# Side chains at the interface of a minibinder and a MoaD-related protein

The surface this binder covers combines a helical face bearing aromatic and aliphatic side chains, a hydrophobic patch on neighbouring strands, and a glycine-rich tail, with charged residues scattered among them. It belongs to a molybdopterin cofactor biosynthesis MoaD-related C-terminal domain-containing protein from Chloroflexota. The 93-residue minibinder meets it with its first two helices. However plausible they seem, all structures and binding effects here are computed, not measured.

Target sequence: MDADRTSVRLSLRGIGAWLVTAYLTELGGQEMEPGLVVGDGWQARVAAGEPVNIGAIRLGVTGVEFSGPAAAIAAARAAFEKKALRAGG

Starting binder: SEEREELLEVWAILQTHADGVIEIYRRDKRRFRRSPSRRALRERREMKDTLEEIYETMKKIRDVMKAEGLLEDQYLRKQKFFLDQMEKVIKEI

The predicted pose of the binder on its target:
């Protein structure tokens, strides 16, 4: 029940905070304040990271830090990555 | 080349995100048209702005790859096809 809390940080290239927040909301999260989404057993802090240059292209980066019990974070991260990293086809 | 591979990686990332925005739009577009609350109008605007931003970046990638001869014509045509589909959705939003 009261498992040790932990955090996992992700850096996502090419996706803005709006879409990240939209995905987190689809997972059952609720944006409590700008950049903070809280779900069942987890929270996610969404913030801009340092942009990267890939050749002539400047690409934005969004950071997502999941916090909570390890099992809840693992589940939320897996579901989030399925949405955010799903290849189009 | 390293530049070619990097640009194609970015293209794939952006295409995945564009597909995500399009999916959200198509699933939820009734909400944006039938009862356009202030919140719904802001969400629609955010969605359109996001897709436009992705479109412009992908167009720059294609322009660079074309100008530098980094991609064969058949793949440049596939990129154009996707950009045209994005533009169509952007105009709908």

Each mutant is made from the best design so far and compared with it.

## The hydrophobic contacts of both helices

L14->F, in binder helix 1, is predicted to bind worse. Phenylalanine lies against target G14 and L59 just as leucine does, so the contacts alone do not explain the loss. The rigid ring may fit this space less comfortably, and leucine stays.

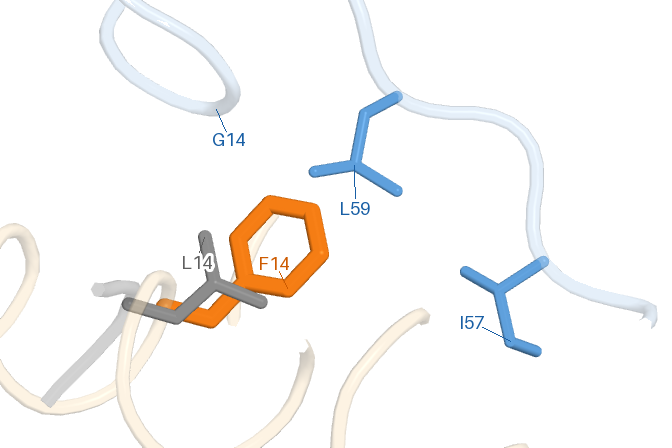
L14->F beside target G14, I57 and L59, with the old side chain gray, the new one orange and target residues blue. The close-ups each come from a single predicted structure, whose polar contacts are dashed; the discussion ignores those that don't recur across predictions.

M47->D, in helix 2, brings a large predicted loss. Methionine rests against target W18, whereas aspartate hardly reaches it, and binder L14 also loses contact with target L59. A likely cost is placing a carboxylate, which needs water or polar partners, beside a largely nonpolar ring. Methionine is retained.

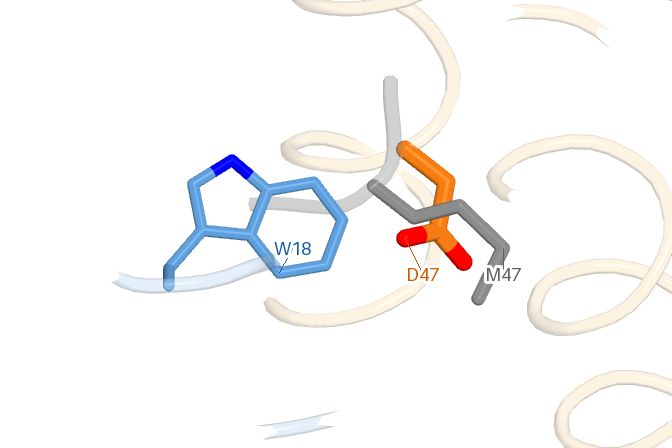
M47->D next to target W18.

## The charged and polar partners of helix 1

E9->D leaves predicted binding about the same. The shorter acid gives up the salt bridge to target R13 and finds no lasting partner, which suggests that this bridge contributes little. The substitution is not kept.

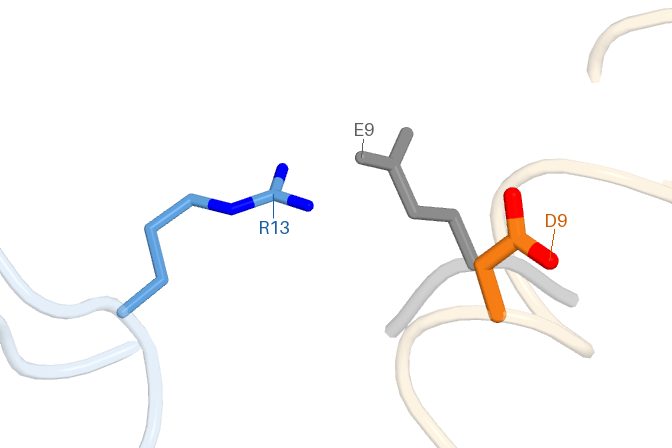
E9->D next to target R13.

E23->R is expected to enhance affinity. Reversing the charge trades a salt bridge with target R86 for one with target E26, although the arginine also sits near the target's positive K83. Binder I24 now leans on target Y23, and binder R27 on target E26. The new pairing may settle this end of the helix against the target, and the mutant becomes the best design so far.

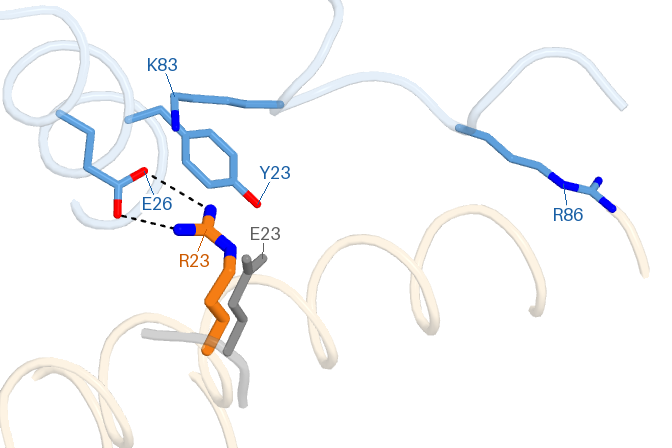
E23->R among target Y23, E26, K83 and R86.

G20->D and I24->M together give a predicted gain. Glycine only grazes target L19 and Y23, while aspartate presses against Y23, hydrogen-bonds to it and forms a salt bridge with target R86. Methionine extends position 24's reach from target Y23 to L19 and A22 as well.

Elsewhere, binder H17 meets target Y23, and binder E6 replaces E9 as the partner of target R13. Binder V10 and I13 lose their contacts with target I54 and R13, respectively. A new acid for R86 and broader hydrophobic contact could both contribute, but their shares cannot be separated. Both substitutions are carried forward.

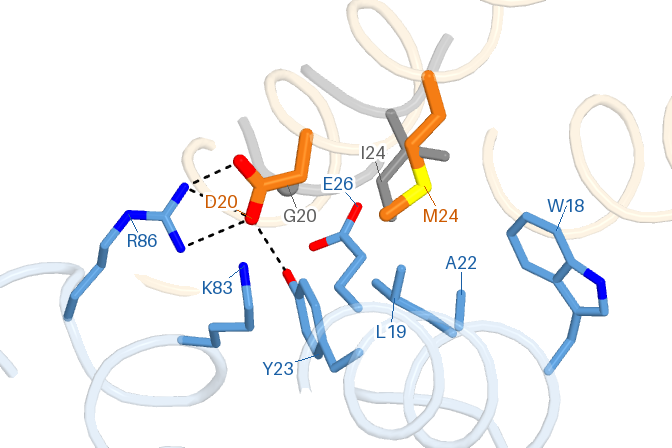
G20->D and I24->M with target residues including L19, A22, Y23 and R86.

## The target's aromatic face and strand isoleucines

Combining E46->D and I61->V in helix 2 makes little predicted difference. Each side chain loses a carbon but keeps its partner, target W18 for position 46 and target I57 for position 61. Binder V10, L14 and M24 gain contacts with target I54, L59 and W18, respectively, while the bridge from binder E6 to target R13 disappears. Neither substitution is adopted.

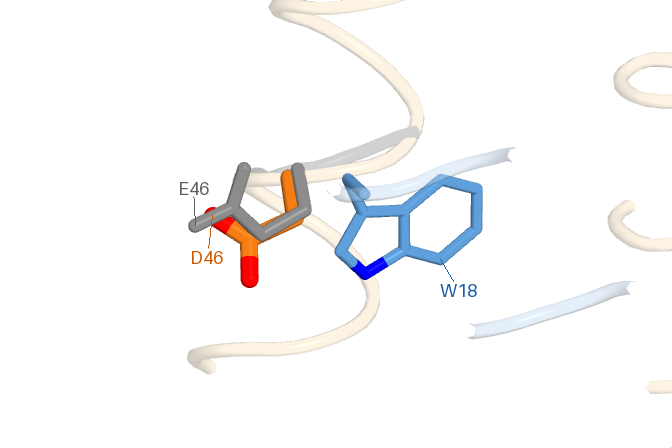
E46->D beside target W18.

The mutant carrying I13->L and I61->Y is predicted to bind about as well as the best design so far. In helix 1, leucine reaches target L85, where isoleucine has no stable contact. Tyrosine keeps target I57 and adds both packing and a backbone hydrogen bond with target I54, which binder V10 also touches.

However, binder E6 loses its bridge to target R13, and binder R23 approaches the like charge of target K83. These changes may cancel out, and the pair is set aside.

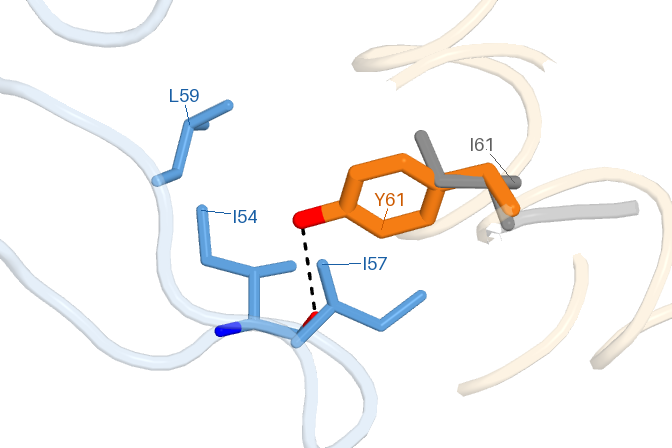
I61->Y with target I54, I57 and L59.

E46->G has an essentially neutral predicted effect. Removing the side chain nearly abolishes this position's contact with target W18, so the glutamate's packing appears dispensable. With no gain to keep, E46 remains.

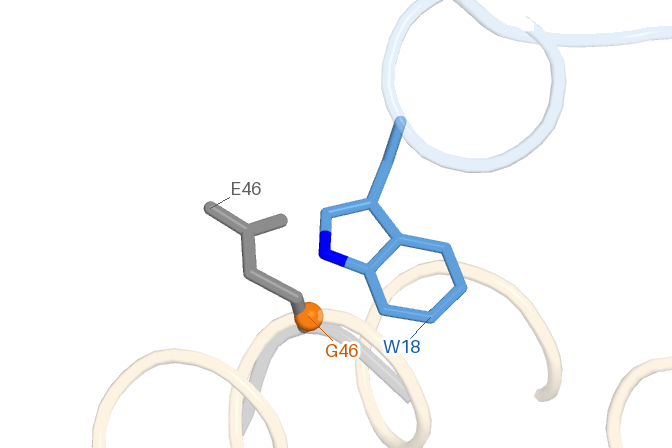
E46->G beside target W18.

H17->F with R27->Q, both in helix 1, is expected neither to help nor to hurt. Phenylalanine keeps histidine's contacts with target I15, L19, Y23 and A84 and adds G14, but cannot make its hydrogen bond to Y23. Glutamine drops the salt bridge to target E26, and binder M24 gains contact with target W18. Extra packing may offset the lost polar bonds, or each change may matter little. Neither is kept.

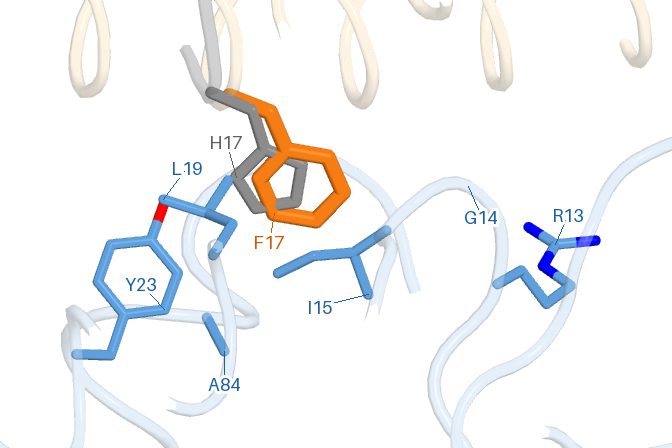
H17->F among target G14, I15, L19, Y23 and A84.

## The target's tail and nearby strands

The predicted effect of I13->S, in helix 1, is positive. Isoleucine has no consistent partner, whereas serine sits against target A87. Further contacts appear between binder L7 and target I54, binder E9 and target G88, and binder T50 and target L19.

A small polar side chain plausibly suits the exposed backbone of the tail and lets it lie closer than isoleucine or leucine allows. This mutant becomes the best design so far.

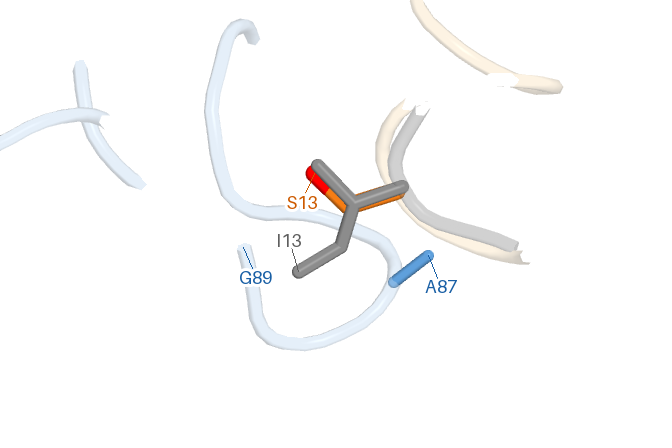
I13->S near target A87 and G89.

K60->R, in helix 2, produces no appreciable change in predicted binding. Lysine only brushes target I57, and arginine does no more than brush I57 and R58. Exchanging positive side chains at the rim alters little, and lysine stays.

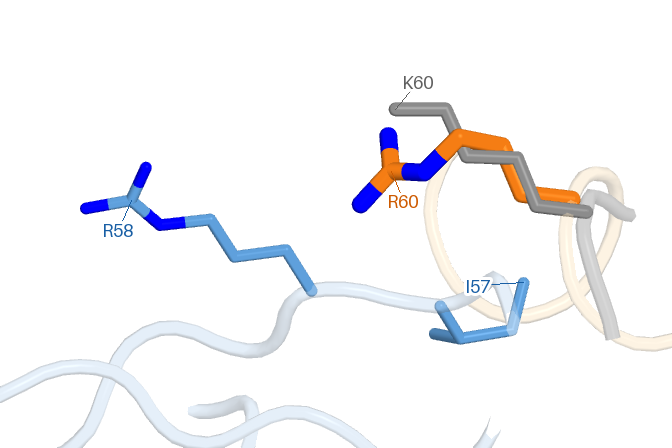
K60->R near target I57 and R58.

With E9->Q, back in helix 1, predicted affinity holds about level. Glutamate now lies against target G88, while glutamine makes only glancing contact with target R13 and the tail from A87 to G89. The negative charge seems unnecessary, but removing it offers no advantage, so E9 remains.

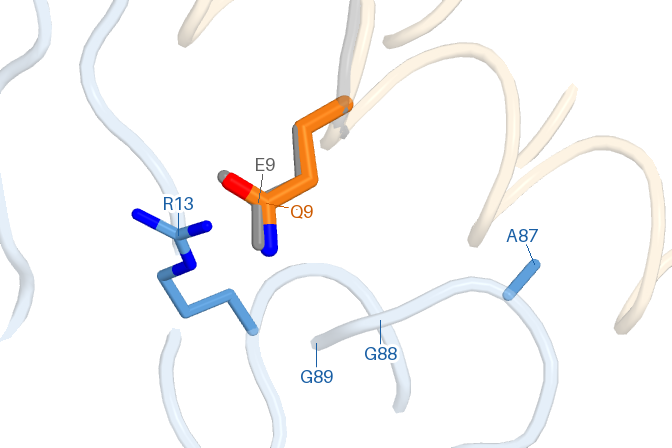
E9->Q with target R13, A87, G88 and G89.

A12->F yields neither a predicted gain nor a loss. Alanine scarcely meets target A87. The larger ring reaches target G88, but binder E9 loses its own contact there, so one contact may simply replace another. Alanine is kept.

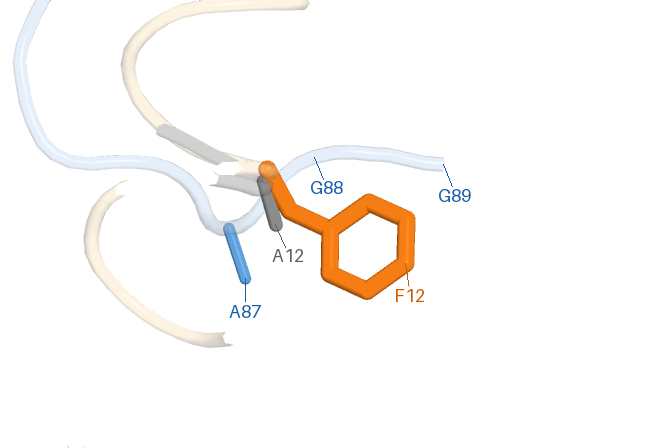
A12->F beside target A87, G88 and G89.

Together, L7->I and E9->L are expected to leave affinity much as it is. Isoleucine covers target I54 and I57 as leucine does, while the new L9 leaves target G88 and only skims A87. Binder E3 and V64 pick up target G55 and A56, respectively, without evident benefit. The pair is not carried forward.

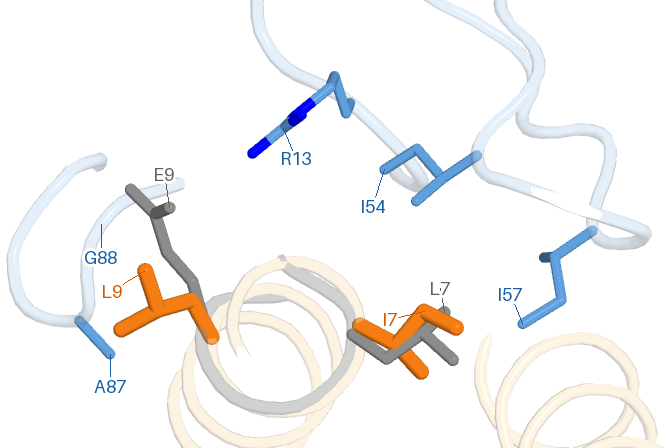
L7->I and E9->L with target R13, I54, I57, A87 and G88.

## Around target Y23 and W18

H17->Y, in helix 1, is predicted to bind about equally well. Tyrosine preserves the packing against target I15, L19, Y23 and A84, along with the hydrogen bond to the A84 backbone. The hydrogen bond to Y23 goes, as does the contact between binder T50 and target L19. The site appears to accept several kinds of ring, and histidine stays.

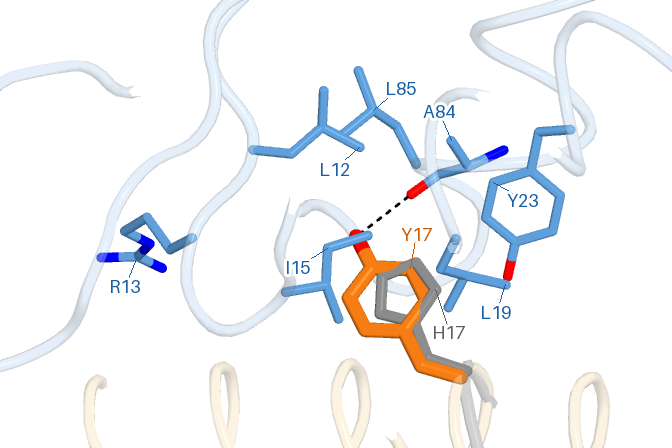
H17->Y among target residues including I15, L19, Y23 and A84.

For M47->G, in helix 2, the predicted effect is roughly neutral. Glycine has almost no contact with target W18, but binder T50 now rests against that ring and binder E43 hydrogen-bonds to it. Neighbours can apparently make up for the missing methionine. The large predicted loss with aspartate therefore probably reflects its charge more than its shortness, although the two mutants come from different parent designs. M47 is retained.

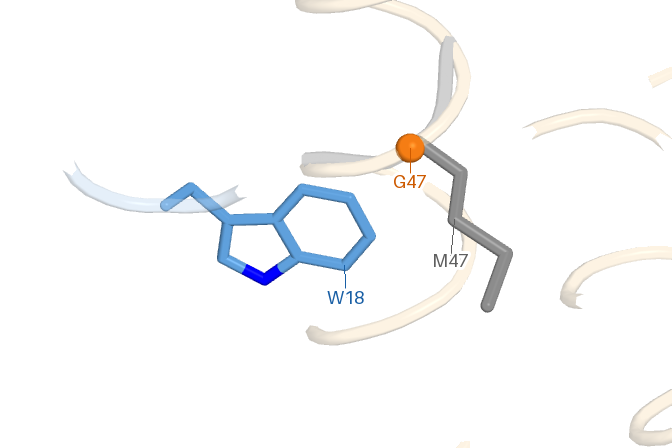
M47->G next to target W18.

## The whole interface

The best design overall carries I13->S, G20->D, E23->R and I24->M. It is predicted to bind far better than the starting binder, and its interface is modelled with confidence.

Final binder: SEEREELLEVWASLQTHADDVIRMYRRDKRRFRRSPSRRALRERREMKDTLEEIYETMKKIRDVMKAEGLLEDQYLRKQKFFLDQMEKVIKEI

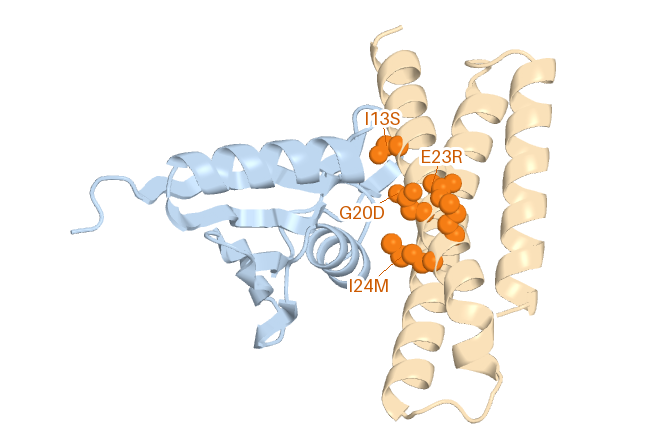
The final complex, with the target pale blue, the binder pale orange and the side chains that differ from the start as orange spheres.

The predictions favor a binder whose first helix carries most of the interface. They prefer a small serine at position 13 against the target's tail, and leucine over phenylalanine at 14. A ring at 17 sits among target I15, L19, Y23 and A84. Aspartate at 20 and methionine at 24 are favored as a pair, the first engaging target Y23 and R86 and the second covering target L19 and A22.

Arginine is preferred to glutamate at binder position 23, though the reason is uncertain. In the final model it lies near the like charge of target R86, and it is binder R27 that bridges to target E26.

Around this centre, the binder's aliphatic L7, V10, I61 and V64 cover the target's strand patch of I54, I57 and L59, while binder M47 lies against target W18. Binder positions 9, 12, 46 and 60 tolerate the substitutions tried, with no predicted benefit. The predictions argue against a bulky aliphatic residue at 13, phenylalanine at 14 and, most strongly, aspartate at 47 beside the target's tryptophan.